# An antibody Fv at the surface of a CoA-binding domain

The target is a bacterial protein containing a CoA-binding domain.

Target sequence: MSSDENIRSILQETKTIAVVGISHKPQRASHQVAKFLMEKGYTVIPVNPKYKEVLGETCYATLEDIPVAVDMVDCFRRSETIVPIAESAIKIGAKSLWMQLGVINEEAAAMAEAAGLKVVMDRCPKMEYFILKIER

Starting Fv: VH: EVQLVESGGGLVQPGGSLRLSCAASGFRFLYYGYHWVRQAPGKGLEWVASINVLFDIKYYADSVKGRFTISADTSKNTAYLQMNSLRAEDTAVYYCARAKITYPESVYFEYWGQGTLVTVSS VL: DIQMTQSPSSLSASVGDRVTITCRASQSIDSELAWYQQKPGKAPKLLIYSTSILQSGVPSRFSGSRSGTDFTLTISSLQPEDFATYYCQQEGDSDDLQITFGQGTKVEIK

Backbone model:
């Protein structure tokens, strides 16, 4: 299965996405990616201890605080900080771990994959949605 | 081979308009941000405008806000700078540069075009 | 706005000299810094990004460092091809995209 087929599978089967490191500022990529995913019909759950609400949704301090199942954990955090996020994604039973453009952590990827999660590194869901012509 | 080719510069009177183009080739256009940096004769570098094409997020230096508009056409792999209400102090070589779209948002210019001269004079 | 002040504005040096150029922020910033070389009639060329990381193909005689609000470009042993003007550039911070250049430092060979 090609990398494109793996990414397509993730984007087509995902329903609920936790966006870790989301900003409330509209000029930030994390805000715009979350907004795009909402517009495409994904359930988006903001995660950032700095905020109580983002894009009209309750913003949780941690992944563990989320009261519903999460399919994808989408990381807008520096590469060196991803291992704890991967640990939390595994703990809450997420199906995939997605690291944004410029975010690469091989240890986190290996850990998540060993636990059965699908992993994407150094990609943007919005970019892949257009490139792969995703339909939902 | 990565290439950025600017065009559209020339002589224009104050109050006039020009549209600069930055044609990109040798890489995936959507993966990068595009930036205009200008240099007046004998002077230093001044950032002018930036676009994150993927999100249509645009930034402008205070000196050009309201007069200049940055845009991109992904079907043509080209970024544009529409310059209106031009002033003598806008006279410069205008460079197009690219930077990776990355998290965190941090901008440094890996590749530059050759520049195109804009002269604003009566 | 945060100002980036380069010093010196110009210098003359001989081949083999150690050259140091400083870029000072007007206040504390959490931004990284890029350095560019520009030769007459040419576009700028990236030397260093993220304060201290050499761009691919740049000779190891170039290095970058930071101490507080002072960012430094060092050329350990000046070569004839290093005669140029050098610019620093603030890469932006986590809260706002602020792209500013220093005013430049002209390095002339004696």
């Amino acid at each position: 299965m090609s990398s494109d087929e793996n990414i397509r599978s993730i984007l087509q089967e995902t329903k609920t996405i936790a966006v870790v490191g989301i900003s409330h500022k509209p000029q930030r990529a994390s805000h715009q990616v979350a907004k795009f995913l909402m517009e495409k019909g994904y359930t988006v759950i903001p995660v950032n201890p700095k905020y109580k609400e983002v894009l009209g949704e309750t913003c949780y301090a941690t992944l563990e605080d989320i009261p519903v199942a999460v399919d994808m954990v989408d990381c807008f955090r520096r590469s060196e900080t991803i291992v704890p996020i991967a640990e939390s994604a595994i703990k809450i039973g997420a199906k995939s771990l997605w690291m944004q453009l410029g975010v690469i952590n091989e240890e986190a990827a290996a850990m998540a994959e060993a636990a059965g999660l699908k992993v994407v590194m150094d990609r943007c869901p919005k970019m892949e949605y257009f490139i792969l012509k995703i339909e939902r | 081979e990565v290439q950025l080719v600017e065009s559209g510069g020339g002589l224009v009177q104050p109050g006039g308009s020009l549209r600069l183009s930055c044609a990109a080739s040798g890489f995936r256009f959507l993966y990068y941000g595009y930036h205009w940096v200008r240099q007046a004769p004998g002077k230093g570098l001044e950032w002018v405008a930036s676009i994150n094409v993927l999100f249509d997020i645009k930034y402008y230096a205070d000196s050009v806000k309201g007069r200049f508009t940055i845009s991109a056409d992904t079907s043509k792999n080209t970024a544009y700078l529409q310059m209106n209400s031009l002033r003598a102090e806008d006279t410069a070589v205008y460079y197009c540069a690219r930077a990776k779209i990355t998290y965190p948002e941090s901008v440094y210019f890996e590749y530059w075009g050759q520049g195109t001269l804009v002269t604003v004079s009566s | 706005d945060i100002q980036m002040t380069q010093s010196p504005s110009s210098l003359s040096a001989s081949v083999g000299d150690r050259v140091t150029i400083t870029c000072r922020a007007s206040q504390s910033i959490d931004s990284e810094l890029a350095w560019y070389q520009q030769k007459p009639g040419k576009a700028p060329k990236l030397l260093i990004y993220s304060t201290s990381i050499l761009q691919s193909g740049v000779p190891s005689r170039f290095s970058g460092s930071r101490s507080g609000t002072d960012f430094t470009l060092t050329i350990s042993s000046l070569q004839p091809e290093d005669f140029a003007t050098y610019y620093c550039q603030q890469e932006g911070d986590s809260d706002d995209l602020q792209i500013t250049f220093g005013q430049g430092t002209k390095v002339e060979i004696k």

The site spans two helical segments, Ala29 to Phe36 and Lys126 to Ile131, and loops bearing Arg28, Phe76, Leu101 and Arg123. It mixes hydrophobic side chains with many basic ones. Antibody residues are marked HC (heavy chain) or LC (light chain) and numbered sequentially along each chain. All structures here are predicted, and every verdict on binding is computed from them rather than measured. Each mutant is compared with the parent sequence, the best design up to that point.

## The patch around target Met127

HC Leu54Trp enlarges a CDR-H2 residue that lies against target Lys126 and Met127 and hydrogen-bonds to Lys126 through its backbone. The mutant ranks lower in the prediction. The tryptophan reaches target Met127 and Phe130 but leaves Lys126, the Fv shifts, and LC Asp95 loses its salt bridge to target Lys25. The indole may not fit where leucine sits.

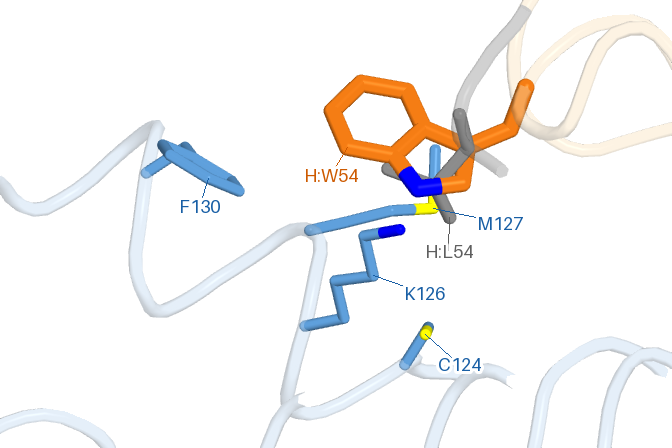
HC Leu54Trp near target Lys126, Met127 and Phe130, with the old side chain gray, the new one orange and target residues blue. Only one of the repeated predictions is pictured each time, with dashes for its possible hydrogen bonds; the description keeps to bonds found in a majority of the models.

HC Tyr31Arg/Ile101Leu changes a CDR-H1 tyrosine resting on target Met127 and Ile131, and a CDR-H3 isoleucine touching target Leu101. Predicted binding is improved, and the pair enters the parent sequence. HC Arg31 keeps the Met127 contact, though close to the like charge of target Arg123, and HC Leu101 still meets target Leu101. HC Tyr103 gives up its hydrogen bond to target Phe76 and its Arg77 contact, and settles against target Ala29, Leu101 and Cys124. That repacking may help, but neither mutation can be credited alone.

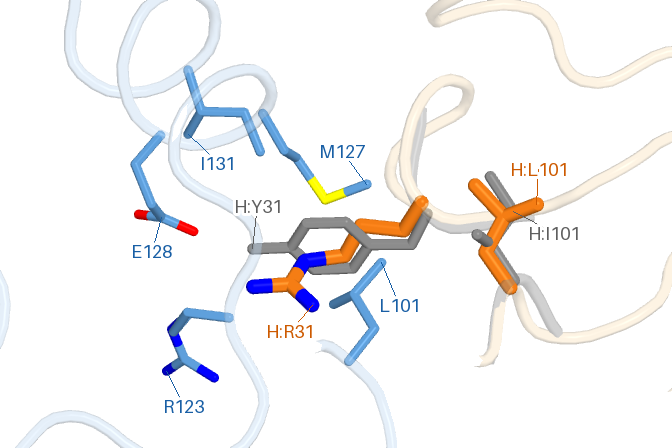
HC Tyr31Arg/Ile101Leu with target Leu101, Arg123, Met127 and Ile131.

## The CDR-H3 tip and the loops around it

HC Pro104Phe replaces a proline that sits against target Phe76 and Arg77. The result is a large predicted loss. The phenylalanine touches target Arg77, Arg78 and Val103 instead. Proline restricts the backbone, so its value may lie in shaping the loop.

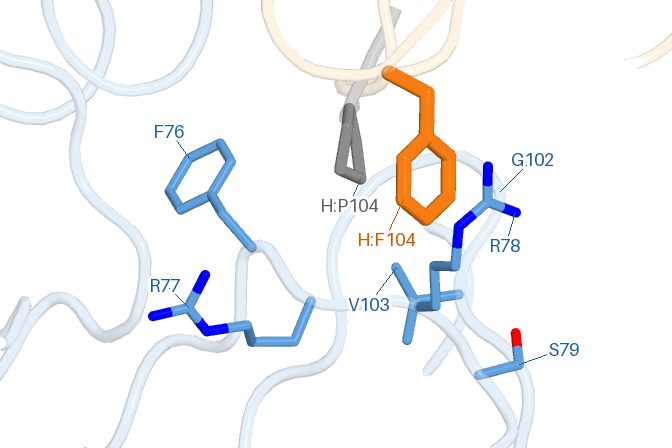
HC Pro104Phe beside target Phe76, Arg77, Arg78 and Val103.

HC Leu54Lys/LC Asp95Tyr alters both the leucine on target Lys126 and Met127 and the aspartate paired with target Lys25. This mutant comes out far behind in the prediction. The Fv cannot be placed reliably, so its contacts are unknown. A lysine beside target Lys126 and the removal of a salt bridge could each be costly.

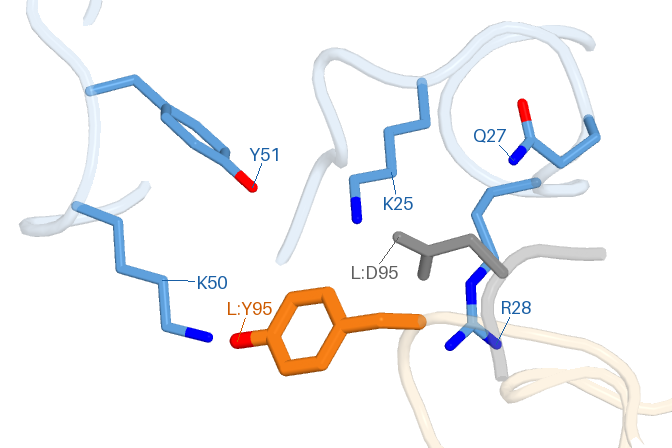
LC Asp95Tyr, laid onto the earlier design's pose, near target Lys25, Gln27 and Arg28.

In HC Glu105Tyr/LC Asp95Ser, the same aspartate is replaced along with a glutamate that forms a salt bridge with target Arg28 and hydrogen-bonds to the backbone of target Ala29. By the score, the mutant is greatly inferior. The serine finds no lasting partner. In a shifted pose, the tyrosine lies on target Ala29 and Leu101 and takes a hydrogen bond to the Leu101 backbone, while HC Tyr103 loses its hold on both residues. Lost charge pairing and this displacement are plausible causes, though the two mutations cannot be separated.

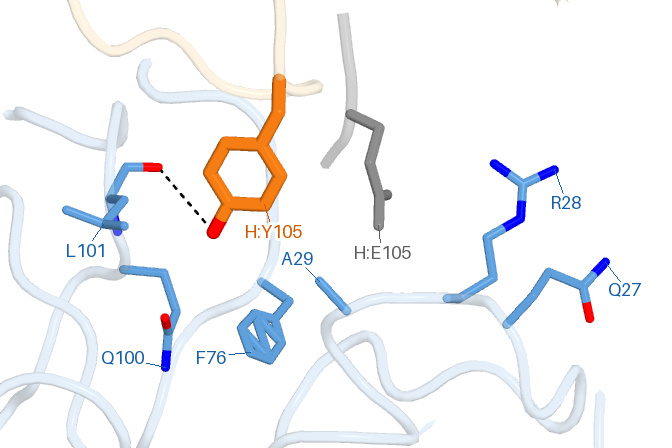
HC Glu105Tyr among target Arg28, Ala29 and Leu101.

HC Leu54Ile moves the branch point of the side chain lying on target Lys126 and Met127. Predicted binding is sharply reduced. Yet the isoleucine keeps both neighbours, adds target Phe130 and makes a backbone hydrogen bond to Lys126. Elsewhere, HC Arg31 pairs with target Glu128, while LC Asp95 loses its bridge to target Lys25. These contacts do not readily explain so large a drop.

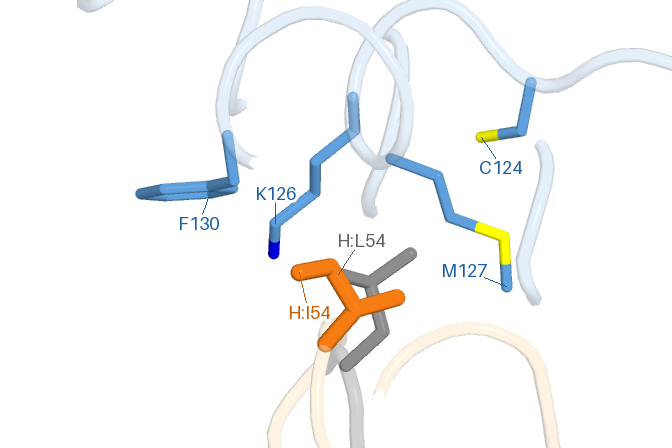
HC Leu54Ile against target Lys126, Met127 and Phe130.

## Along CDR-H3 and across to CDR-H2

HC Val107Thr swaps a methyl for a hydroxyl at a CDR-H3 position with no persistent target contact. It gives a predicted gain and is carried forward. The threonine also stays clear of the target, so the contacts offer no explanation. An indirect effect on the loop is possible.

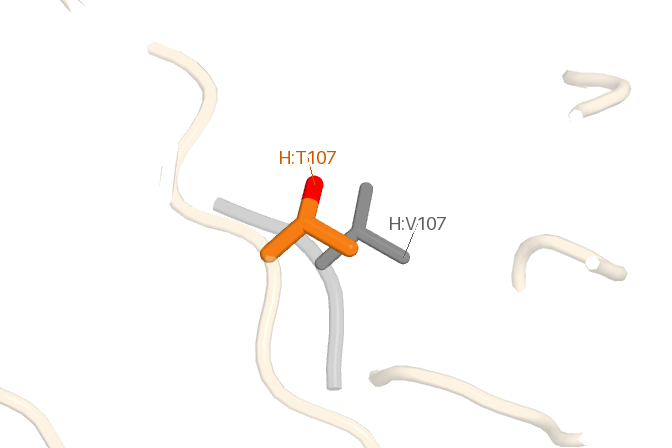
HC Val107Thr, with no target residue near enough to be drawn.

HC Pro104Phe returns on this updated parent sequence, where the proline still touches target Phe76 and Arg77. It ranks far lower in the prediction. The phenylalanine covers both residues as well as target Arg78 and Val103, with a backbone hydrogen bond to Arg78. However, the Fv moves, and HC Ile57 and Tyr59 let go of target Gln27. Extra local contact apparently cannot replace the loop geometry that proline supports.

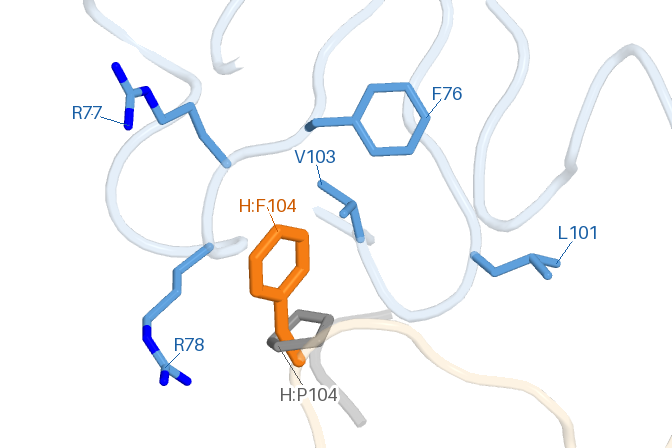
HC Pro104Phe, with the old binder laid onto the new pose, near target Phe76, Arg77, Arg78 and Val103.

HC Glu105Gly removes the side chain that engages target Arg28 and the backbone of target Ala29. A large predicted loss follows. Glycine makes no stable contact, and a new touch between HC Pro104 and target Arg78 does not compensate. Together with the tyrosine mutant, this suggests that the carboxylate matters, as it can both pair with arginine and accept a backbone hydrogen bond.

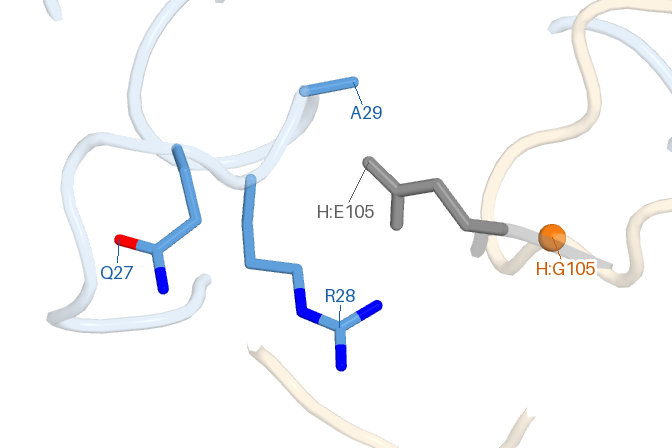
HC Glu105Gly next to target Gln27, Arg28 and Ala29.

HC Leu54Met puts an unbranched chain in place of the leucine, which in this parent sequence touches target Lys126, Met127 and Phe130 and has a backbone hydrogen bond to Lys126. The mutant is far inferior by the score. Methionine retains only the packing on Lys126 and Met127, and neighbouring HC Phe55 parts from target Cys124. Since tryptophan and isoleucine also fall behind, the position seems to need leucine's particular shape as well as its hydrophobicity.

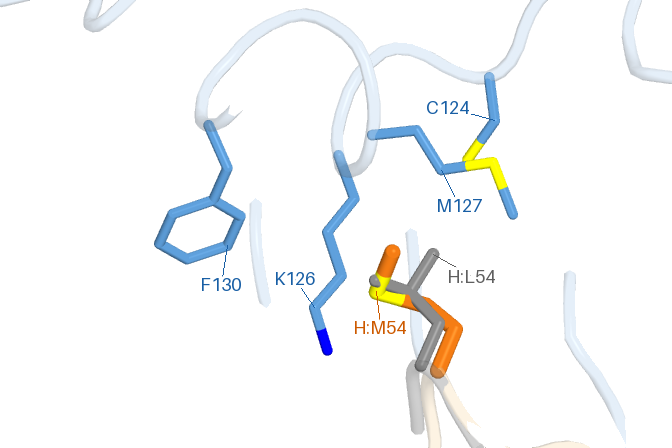
HC Leu54Met with target Cys124, Lys126, Met127 and Phe130.

HC Tyr103Gly deletes a ring nestled among target Ala29, Phe76, Gln100, Leu101 and Cys124, at a position whose backbone hydrogen-bonds to that of Leu101. Predicted binding is greatly reduced. Glycine only grazes target Arg28 and Phe76, and the Fv shifts, although HC Thr102 picks up a hydrogen bond to the target Leu101 backbone. The ring probably anchors the loop by filling this largely nonpolar hollow.

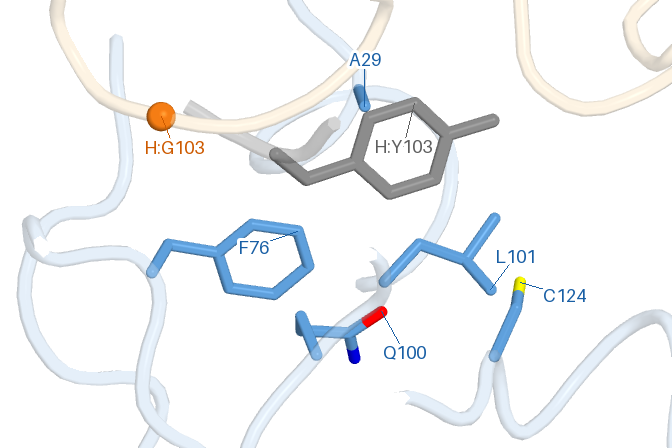
HC Tyr103Gly among target Ala29, Phe76, Gln100, Leu101 and Cys124.

HC Tyr103Arg offers the same hollow a long, charged side chain in place of the ring. In the prediction it comes out far behind. The arginine merely brushes target Arg78, and the pose changes. New salt bridges, from LC Glu91 to target Arg28 and from LC Asp93 to target Lys25, do not rescue it. Like glycine, arginine fails to take over the ring's packing, and its charge probably suits this arginine-rich region poorly.

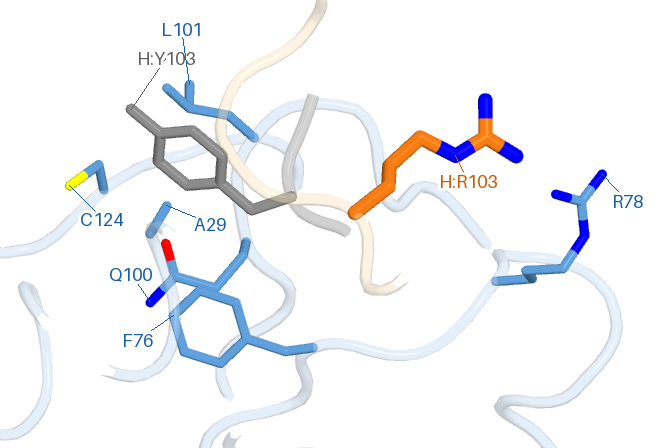
HC Tyr103Arg near target Phe76, Arg78, Leu101 and Cys124.

## The base of CDR-H3 and the CDR-H1 rim

HC Ala99Glu adds an acid at the base of CDR-H3, where alanine has no regular target contact. The mutant ranks higher in the prediction and becomes the parent sequence. The glutamate gains no target partner, but the Fv resettles. HC Leu30 reaches target Met127 and HC Tyr103 meets target Arg77 and Arg78, while HC Tyr59 loses its hydrogen bond to target Gln27. The benefit seems indirect, perhaps through loop shape or a better charge match to the basic site.

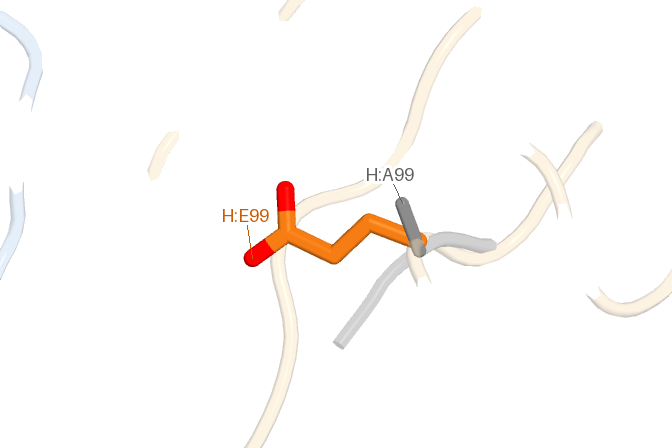
HC Ala99Glu, with the old binder laid onto the new pose and no target residue near enough to be drawn.

HC Arg28Met neutralizes a CDR-H1 arginine lying near the like charge of target Arg123. Predicted binding is essentially unchanged, and the parent sequence keeps its arginine. The methionine rests on target Met127. That neither this contact nor the removal of the charge makes a clear difference suggests a tolerant position.

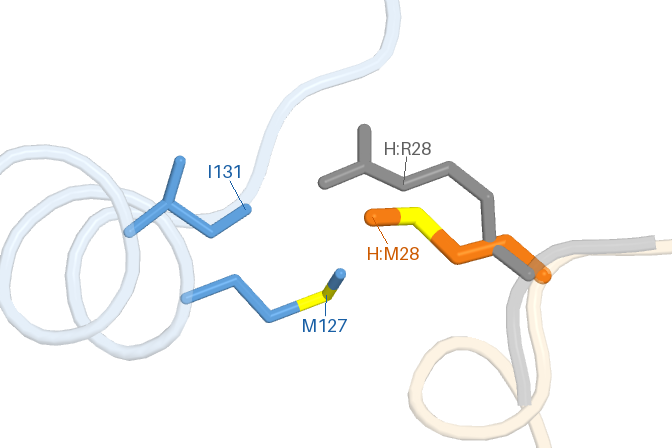
HC Arg28Met near target Met127 and Ile131.

## The whole interface

The best design carries HC Tyr31Arg/Ala99Glu/Ile101Leu/Val107Thr. It ranks far above the starting Fv in predicted binding, and its interface is modelled with confidence.

Final Fv: VH: EVQLVESGGGLVQPGGSLRLSCAASGFRFLRYGYHWVRQAPGKGLEWVASINVLFDIKYYADSVKGRFTISADTSKNTAYLQMNSLRAEDTAVYYCAREKLTYPESTYFEYWGQGTLVTVSS VL: DIQMTQSPSSLSASVGDRVTITCRASQSIDSELAWYQQKPGKAPKLLIYSTSILQSGVPSRFSGSRSGTDFTLTISSLQPEDFATYYCQQEGDSDDLQITFGQGTKVEIK

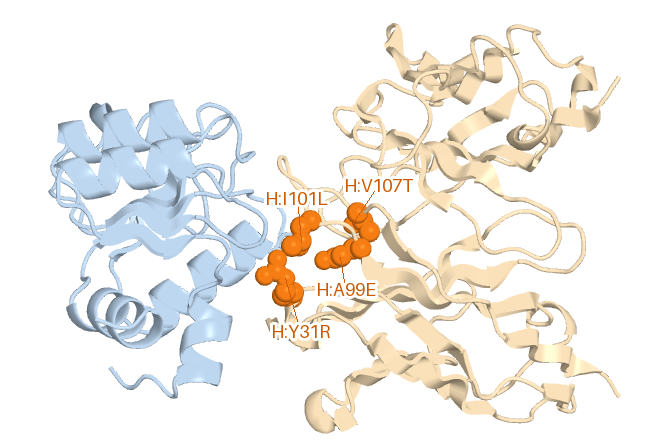
The final complex, with the target pale blue, the binder pale orange and the side chains that differ from the start as orange spheres.

The predictions favor an interface built around the tip of CDR-H3. HC position 103 suits a tyrosine, which in the final model lies on target Phe76, Arg77, Arg78 and Val103 and hydrogen-bonds to the target Leu101 backbone. Proline is preferred at HC 104, and glutamate at HC 105, where it ends up against target Arg28 and hydrogen-bonded to target Ala29 and Ser30. LC Glu91 supplies the salt bridge to Arg28 in that model.

On the helices, the predictions favor leucine at HC 54 against target Lys126 and Met127, supported by HC Leu30 and Phe55. HC Arg31, now paired with target Asp122, and HC Leu101 are favored as a pair. HC Glu99 and Thr107 help without direct contact. LC Asp95 is never changed alone, so its importance remains open.

The changes to avoid, on these predictions, are glycine or arginine at HC 103, phenylalanine at HC 104, loss of the acid at HC 105, and even conservative replacements of HC Leu54. At this site, added contacts do not by themselves mean better predicted binding.